# Fitting a minibinder to a helical site on a KstR2-type repressor

A binder for this site had to suit two kinds of chemistry at once. The target's helices presented leucines, isoleucines and aromatic rings, which favor being covered, close to arginines and glutamates, which favor water or an opposite charge. The target was an HTH-type transcriptional repressor KstR2 C-terminal domain-containing protein from a Chloroflexota bacterium. Every structure and binding effect described here was computed, and none was measured.

Target sequence: MKMTFEVQRLALESQLRIQLRRHSYQDMLCKLIEEAIREGVFRPVNPLLATRTILALLTPAVYTTRPTGTPEQMMAEALDIFYHGVIIP

Starting binder sequence: MSLEEYTEEYLKKFEKRKKSAGKKELKVAVKELISELKNYLIEKIKSNDDDDDDEIQELIELLAILIVAEISLQ

Predicted structure:
Amino acid sequence: MKMTFEVQRLALESQLRIQLRRHSYQDMLCKLIEEAIREGVFRPVNPLLATRTILALLTPAVYTTRPTGTPEQMMAEALDIFYHGVIIP
Amino acid sequence: MSLEEYTEEYLKKFEKRKKSAGKKELKVAVKELISELKNYLIEKIKSNDDDDDDEIQELIELLAILIVAEISLQ
């Protein structure tokens, strides 16, 4: 019983650490996008929306049941779409 | 050192050096990290293990960070 409780507690702590890191990474991503806009590299876009957009573009390469190519091809095309959507022409 | 730790160390250097003579080194390092992250992510996808879902999401976030950093160095 005590051993089972300790294993469950360690698993919960590991999950909490993972969630905290993910929130931190999303904040870092948003801050990098904000800086790119200020520096004139990105066109003016909502930085939270751009954060969600690049993450949403990459997710289908991992979880789609209807792949359009290899994971490598899907990631490359998704990033190309993002790039041409944010770069000042 | 894990890919997460390498990426976090890269971001510390990025903030200090992105407007300086160290920009070329940052461009090389980010391309190498992106390549390694893509390869590791693809290996995780091929394993098709549901227990990896939280790690895969974290890797997607790290990849997105490095891609934006790479674009910012152009």

The binder had 74 residues in three helices, with helix 3 supplying most of the interface. Each design was built on the best so far, called the incumbent, and compared with it. Substitutions came in pairs, so an outcome belonged to both together. Residues belong to the binder unless marked as the target's.

## 1. Q57H and L62I

With Q57H and L62I, both in helix 3, predicted binding was weaker. H57 still lay against target R22 and added target Y63, while I62 kept the contact with target Y25. Nearby, I65 lost touch with target L32, but the contacts offered no clear explanation. The starting binder remained the incumbent.

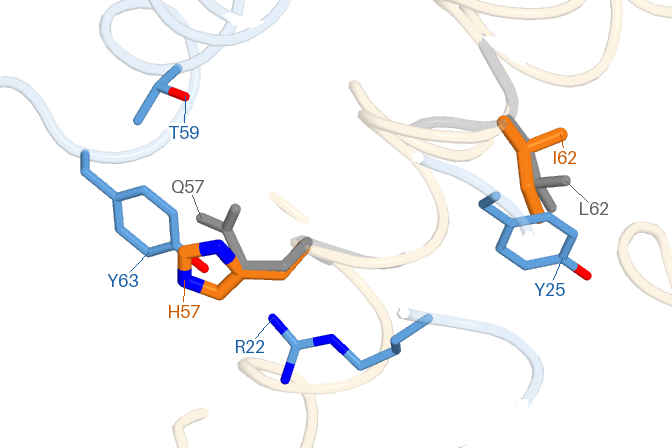
Q57H and L62I near target R22, Y25 and Y63, with old side chains in gray, new ones in orange and target residues in blue. Only one of the repeated predictions is pictured each time, with dashes for its possible hydrogen bonds; the text follows the consensus of the predictions, so the two can differ.

## 2. E4L and E61Y

Together, E4L and E61Y were predicted to stabilize the complex. In helix 1, E4 had only grazed target Y25, and L4 found no lasting partner. In helix 3, Y61 gave up the glutamate's salt bridge to target R22 but still packed against target R22, Q26 and L55, kept the hydrogen bond to Q26, and added target Y25. A ring with a polar tip plausibly suited this mixed surface. This design became the incumbent, carrying both substitutions forward.

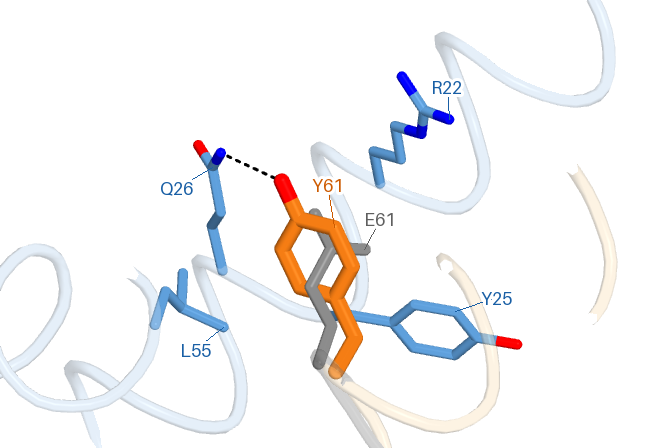
E61Y among target R22, Y25, Q26 and L55.

## 3. F14Y and K18Q

F14Y and K18Q, in helix 1, left predicted affinity about level. Y14 preserved the ring's contact with target L32 and also reached target M28. Q18, being neutral, lost the salt bridges to target E35 and E39. Either those bridges were worth little or new contacts offset them. Neither substitution was kept.

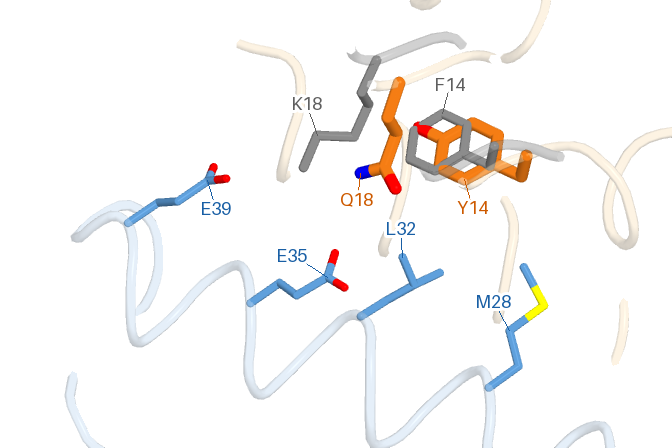
F14Y and K18Q beside target M28, L32, E35 and E39.

## 4. E8K and I65K

Predicted affinity fell sharply with E8K and I65K. E8, in helix 1, had formed a salt bridge with target R21 and both packed against and hydrogen-bonded to target Y25; K8 did none of this. I65, in helix 3, had rested on target Y25, M28 and L29, whereas K65 lay against target M28, L29 and L32. Placing positive charge near an arginine and on a nonpolar patch could each have been costly. The pair was discarded.

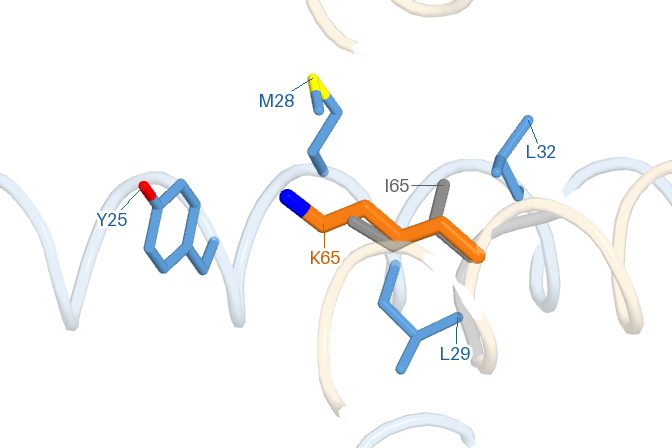
I65K with target Y25, M28, L29 and L32.

## 5. K18R and Q74Y

The design with K18R and Q74Y came out behind in the prediction. R18 reproduced the lysine's salt bridges to target E35 and E39, and Y74, at the binder's C-terminus, touched target V41 as glutamine had. These unchanged contacts did not account for the decline, and the incumbent stayed.

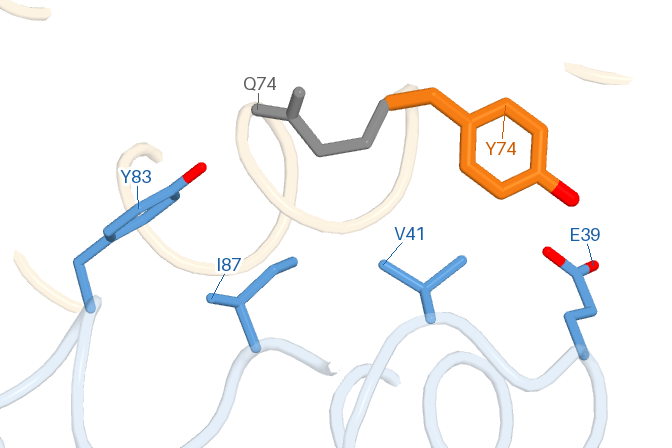
Q74Y near target E39, V41, Y83 and I87.

## 6. Y61D and A64S

Predicted binding was essentially unchanged by Y61D and A64S. D61 lost the tyrosine's contacts with target Q26 and L55, but kept target Y25 and restored a salt bridge to target R22. One turn along helix 3, the small S64 touched target L29 as well as I54. Charge pairing may have been an alternative to ring packing at position 61. The incumbent kept Y61 and A64.

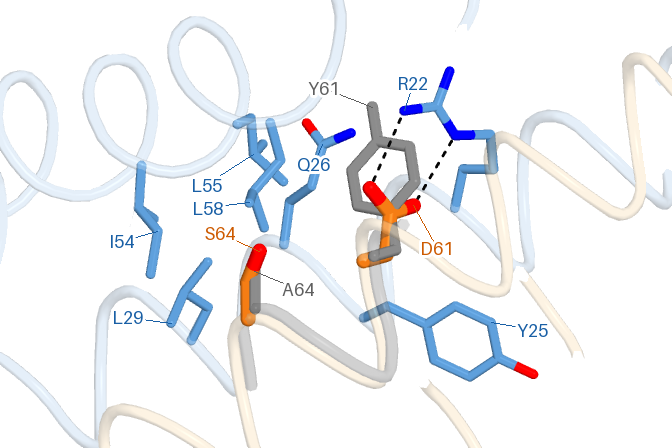
Y61D and A64S facing target R22, Y25, Q26, L29, I54 and L55.

## 7. L63V and S72L

L63V and S72L, in helix 3, made little difference to predicted affinity. L63 had only brushed target M75, and V63 had no consistent contact. L72 settled against target L32, E35 and A36, where serine had contributed little, while K18 lost its bridge to target E39. Extra packing at this partly charged edge brought no net gain, and the pair was not adopted.

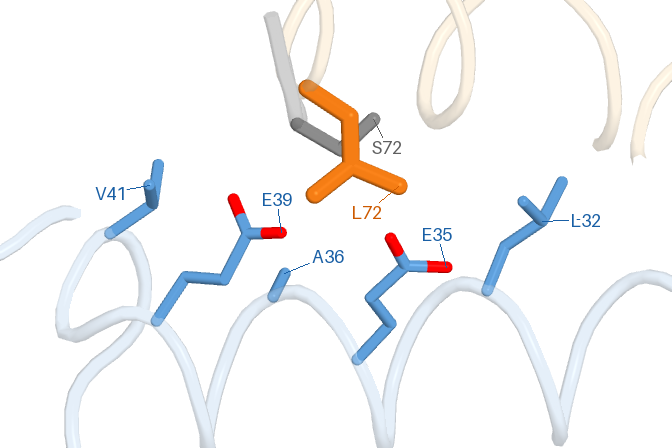
S72L next to target L32, E35, A36, E39 and V41.

## 8. I56V and Q57E

The design carrying I56V and Q57E came out roughly even in the prediction. Early in helix 3, the shorter V56 kept target Y63 but no longer reached target V62. E57 formed a salt bridge with target R22 and lost the glutamine's hydrogen bond to target Y63. Gains and losses may have cancelled, and the incumbent stood.

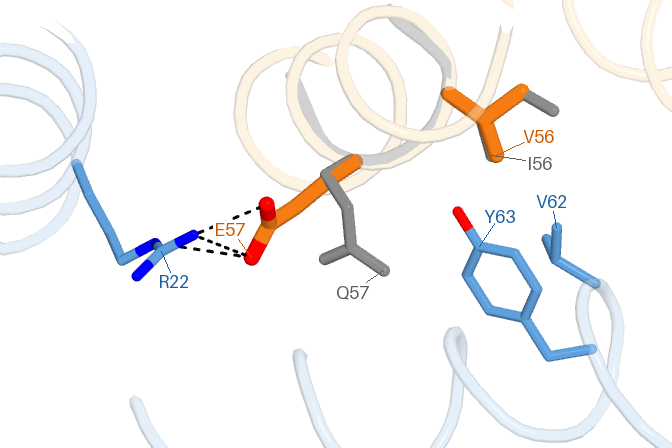
I56V and Q57E with target R22, V62 and Y63.

## 9. F14L and V68M

F14L with V68M was predicted to weaken binding. L14 lost the contact that phenylalanine had made with target L32. In helix 3, M68 retained the valine's partners, target L29, L32, I33 and F82, and added target F42, although neighboring I67 came away from target I54. The missing ring or crowding by methionine could have been responsible. Both were dropped.

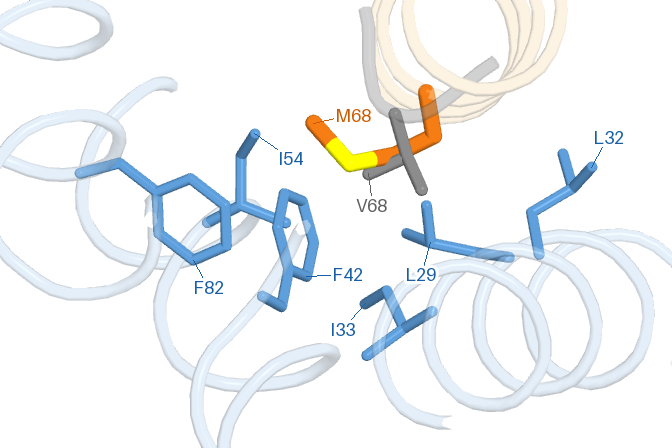
V68M among target L29, L32, I33, F42 and F82.

## 10. E8D and F14R

E8D and F14R were predicted to destabilize the complex. D8 kept the negative charge but, being shorter, held neither target R21 nor Y25. R14 traded packing on target L32 for a salt bridge with target E35. That bridge evidently did not make up for what helix 1 had lost, and the incumbent was retained.

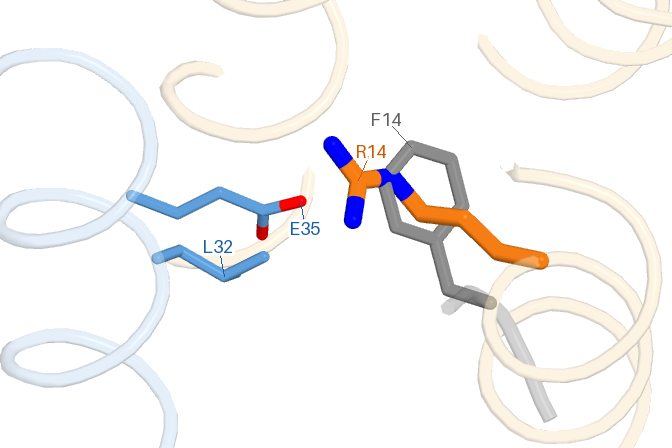
F14R near target L32 and E35.

## 11. D53E and L63Y

Predicted affinity held about steady with D53E and L63Y. At the start of helix 3, either acid only skimmed target Y63. The binder's new tyrosine reached target L58 and L79, but I67 lost target I54 and I71 lost target F82. The ring seemed to redistribute packing without improving it, and neither substitution advanced.

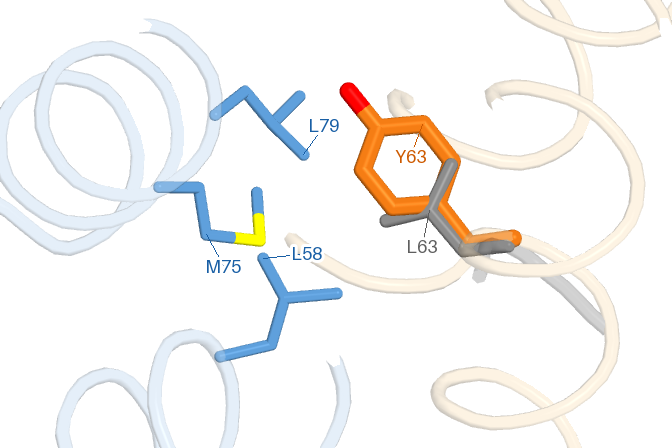
L63Y beside target L58, M75 and L79.

## 12. Y61W and A69N

For Y61W with A69N, predicted binding was weaker. W61 reached target L29 and T51, but lost the tyrosine's contact with target R22 and its hydrogen bond to target Q26. N69, like alanine, hardly met target L32. Since both tyrosine and aspartate had engaged that arginine, losing it may have mattered, though asparagine's poorer fit to a helix was another candidate. The design was set aside.

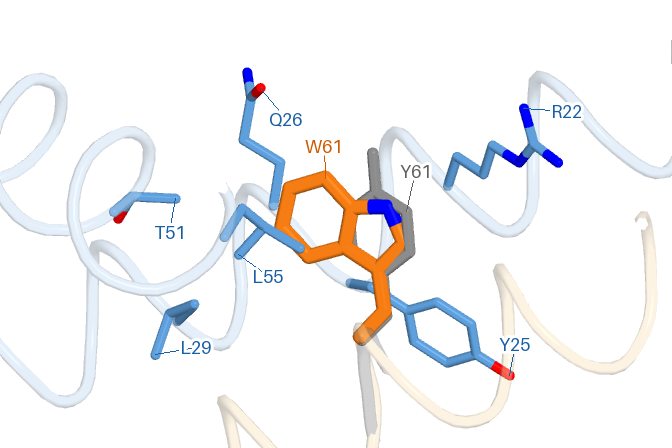
Y61W with target R22, Y25, Q26, L29, T51 and L55.

## 13. I67F and A69M

I67F and A69M, in helix 3, had no appreciable effect on predicted binding. F67 kept target L79 and exchanged target I54 for target F82 and Y83, while M69 packed against target L32. Meanwhile, V68 lost target F82 and F14 lost target L32. The larger side chains appeared to take over surface their neighbors had already covered, and the incumbent stayed.

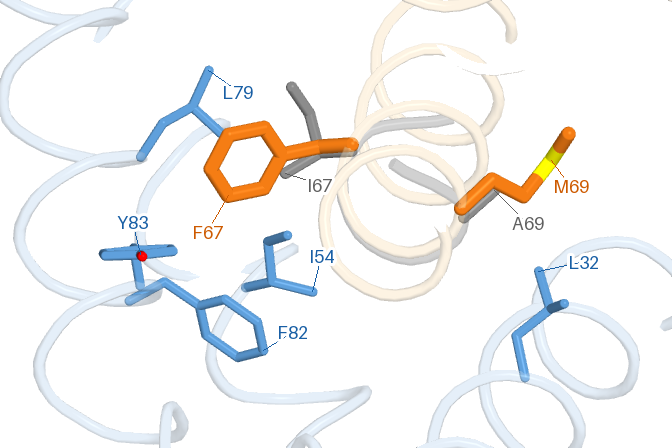
I67F and A69M near target L32, I54, L79, F82 and Y83.

## 14. L11F and A69G

L11F and A69G put the design far behind in the prediction. In helix 1, F11 pressed against target Y25 and M28, where leucine had only grazed M28, and E8 stopped packing on that tyrosine. G69 lost alanine's marginal contact with target L32. Glycine may have loosened helix 3, or the ring may have disturbed how helix 1 sat. Neither was kept.

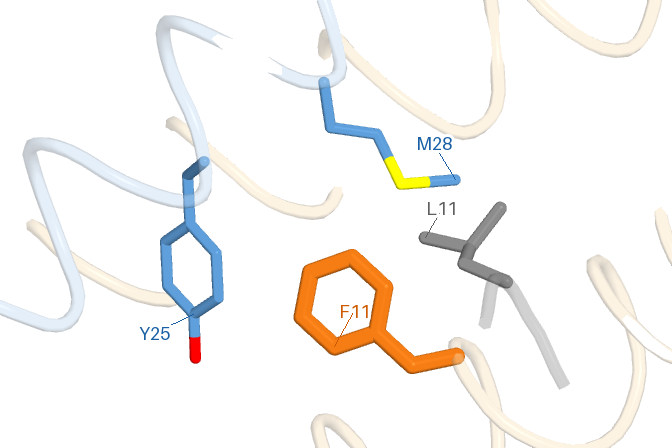
L11F against target Y25 and M28.

## 15. D53S and L62F

With D53S and L62F, predicted binding was about as strong as before. S53 remained at the fringe of target Y63, and F62 lay on target Y25 as leucine had, although E8 lost its packing there. The larger side chain found no new partner, and the incumbent was unchanged.

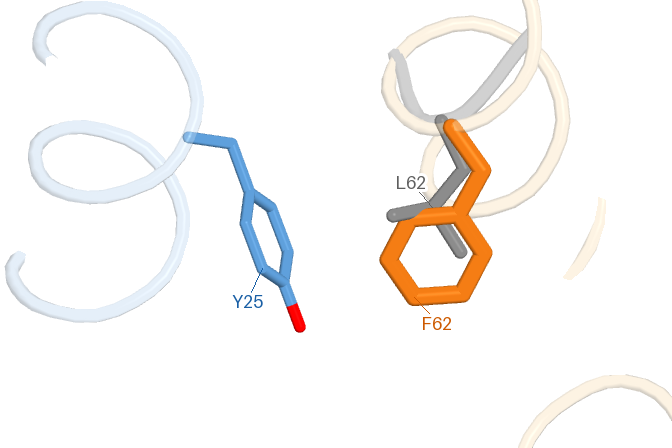
L62F beside target Y25.

## 16. E58K and A64F

E58K and A64F, both in helix 3, were predicted to weaken binding greatly. K58 still touched target Y25 but lost the salt bridge to target R21, replacing attraction with possible repulsion. Alanine had touched only target I54, whereas F64 also met target L29, L58, L79 and F82. Contacts from F14, K18 and K38 disappeared, suggesting that the ring might have wedged the binder out of place. The pair was rejected.

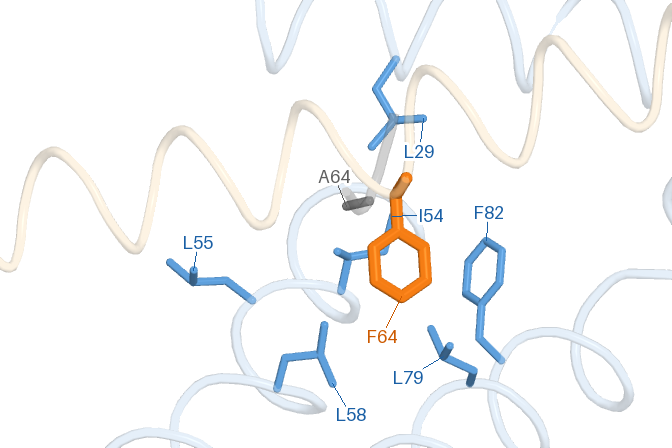
A64F among target L29, I54, L58, L79 and F82.

## 17. E15Q and I71M

Predicted affinity rose with E15Q and I71M. In helix 1, E15 had sat close to the like charge of target E35; neutral Q15 only brushed target L32 and E35. Near the end of helix 3, M71 kept the isoleucine's contacts with target F42, F82 and Y83. Relief of repulsion was a plausible cause, as was a better fit of flexible methionine among the rings. This design became the incumbent, with both substitutions retained.

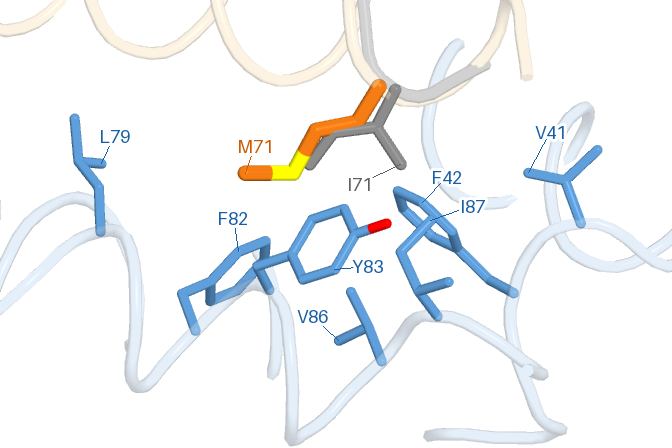
I71M among target F42, F82, Y83 and I87.

## 18. F14M and I45V

F14M and I45V were predicted to destabilize the complex severely. M14 failed to hold target L32, like leucine and arginine before it. V45, in helix 2, still touched target V62, but I56 lost that same partner and Q57 lost target R22. Trimming these hydrophobic side chains may have loosened both ends of the interface. The incumbent was kept.

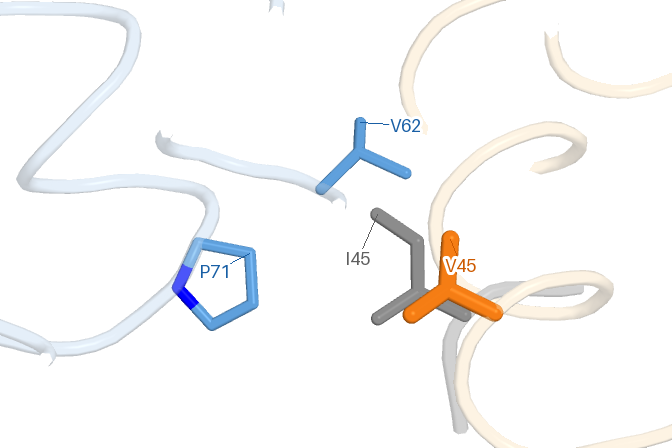
I45V near target V62 and P71.

## 19. K46E and D53M

K46E and D53M left predicted affinity much as it was. Position 46, in helix 2, had no persistent target contact with either charge. M53 packed on target Y63, which aspartate had only skimmed, while L41 lost target V62. Position 53 again seemed indifferent to its side chain, and the pair was not adopted.

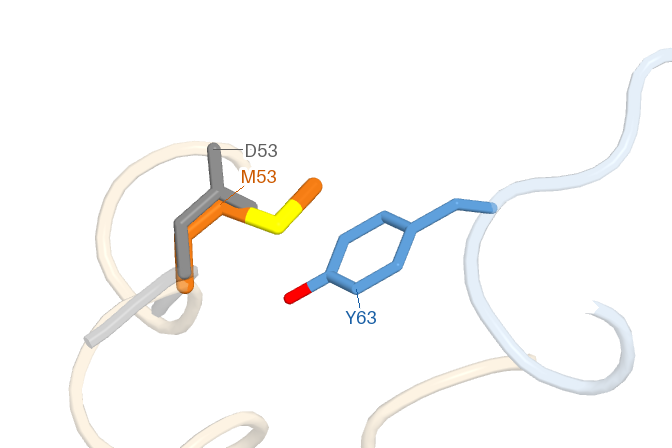
D53M next to target Y63.

## What the predictions favored

The best binder overall was design 17, carrying E4L, E15Q, E61Y and I71M. Its predicted binding was far stronger than that of the starting binder, and its interface was modelled with confidence.

Final binder sequence: MSLLEYTEEYLKKFQKRKKSAGKKELKVAVKELISELKNYLIEKIKSNDDDDDDEIQELIYLLAILIVAEMSLQ

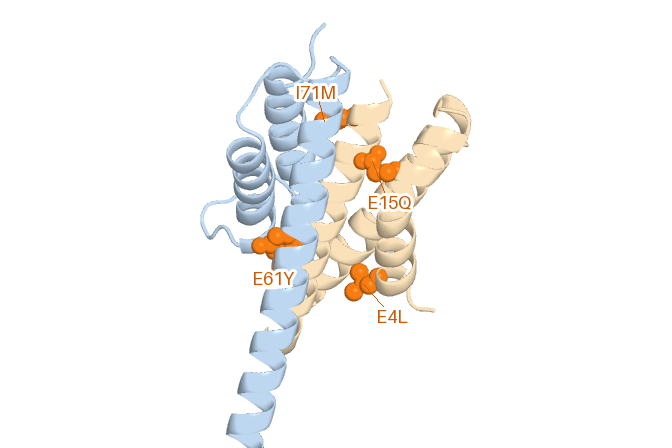
The whole final complex, with the target in pale blue, the binder in pale orange and side chains that differ from the start as orange spheres.

The predictions favored a hydrophobic stripe along helix 3: I65 on target Y25, M28 and L29, V68 on target L29, L32 and F42, and M71 among target F42, F82 and Y83. Position 64 suited a small side chain. Position 61 did well with tyrosine, or aspartate alongside S64, both of which engaged target R22 and Y25. In helix 2, I42 covered target M75 and I45 covered target V62.

On helix 1, the predictions favored phenylalanine or tyrosine at position 14 against target L32, glutamate at 8 beside target Y25, and neutral glutamine at 15 near target E35. Positions 53 and 63 were permissive.

With the caveat that no substitution was tested alone, the predictions argued against lysine near target R21 or on the hydrophobic stripe, a bulky ring at 64, glycine at 69 and loss of the ring at 14. Added contacts often merely displaced others, so matching size and charge to each patch appeared to matter more than touching more of the target.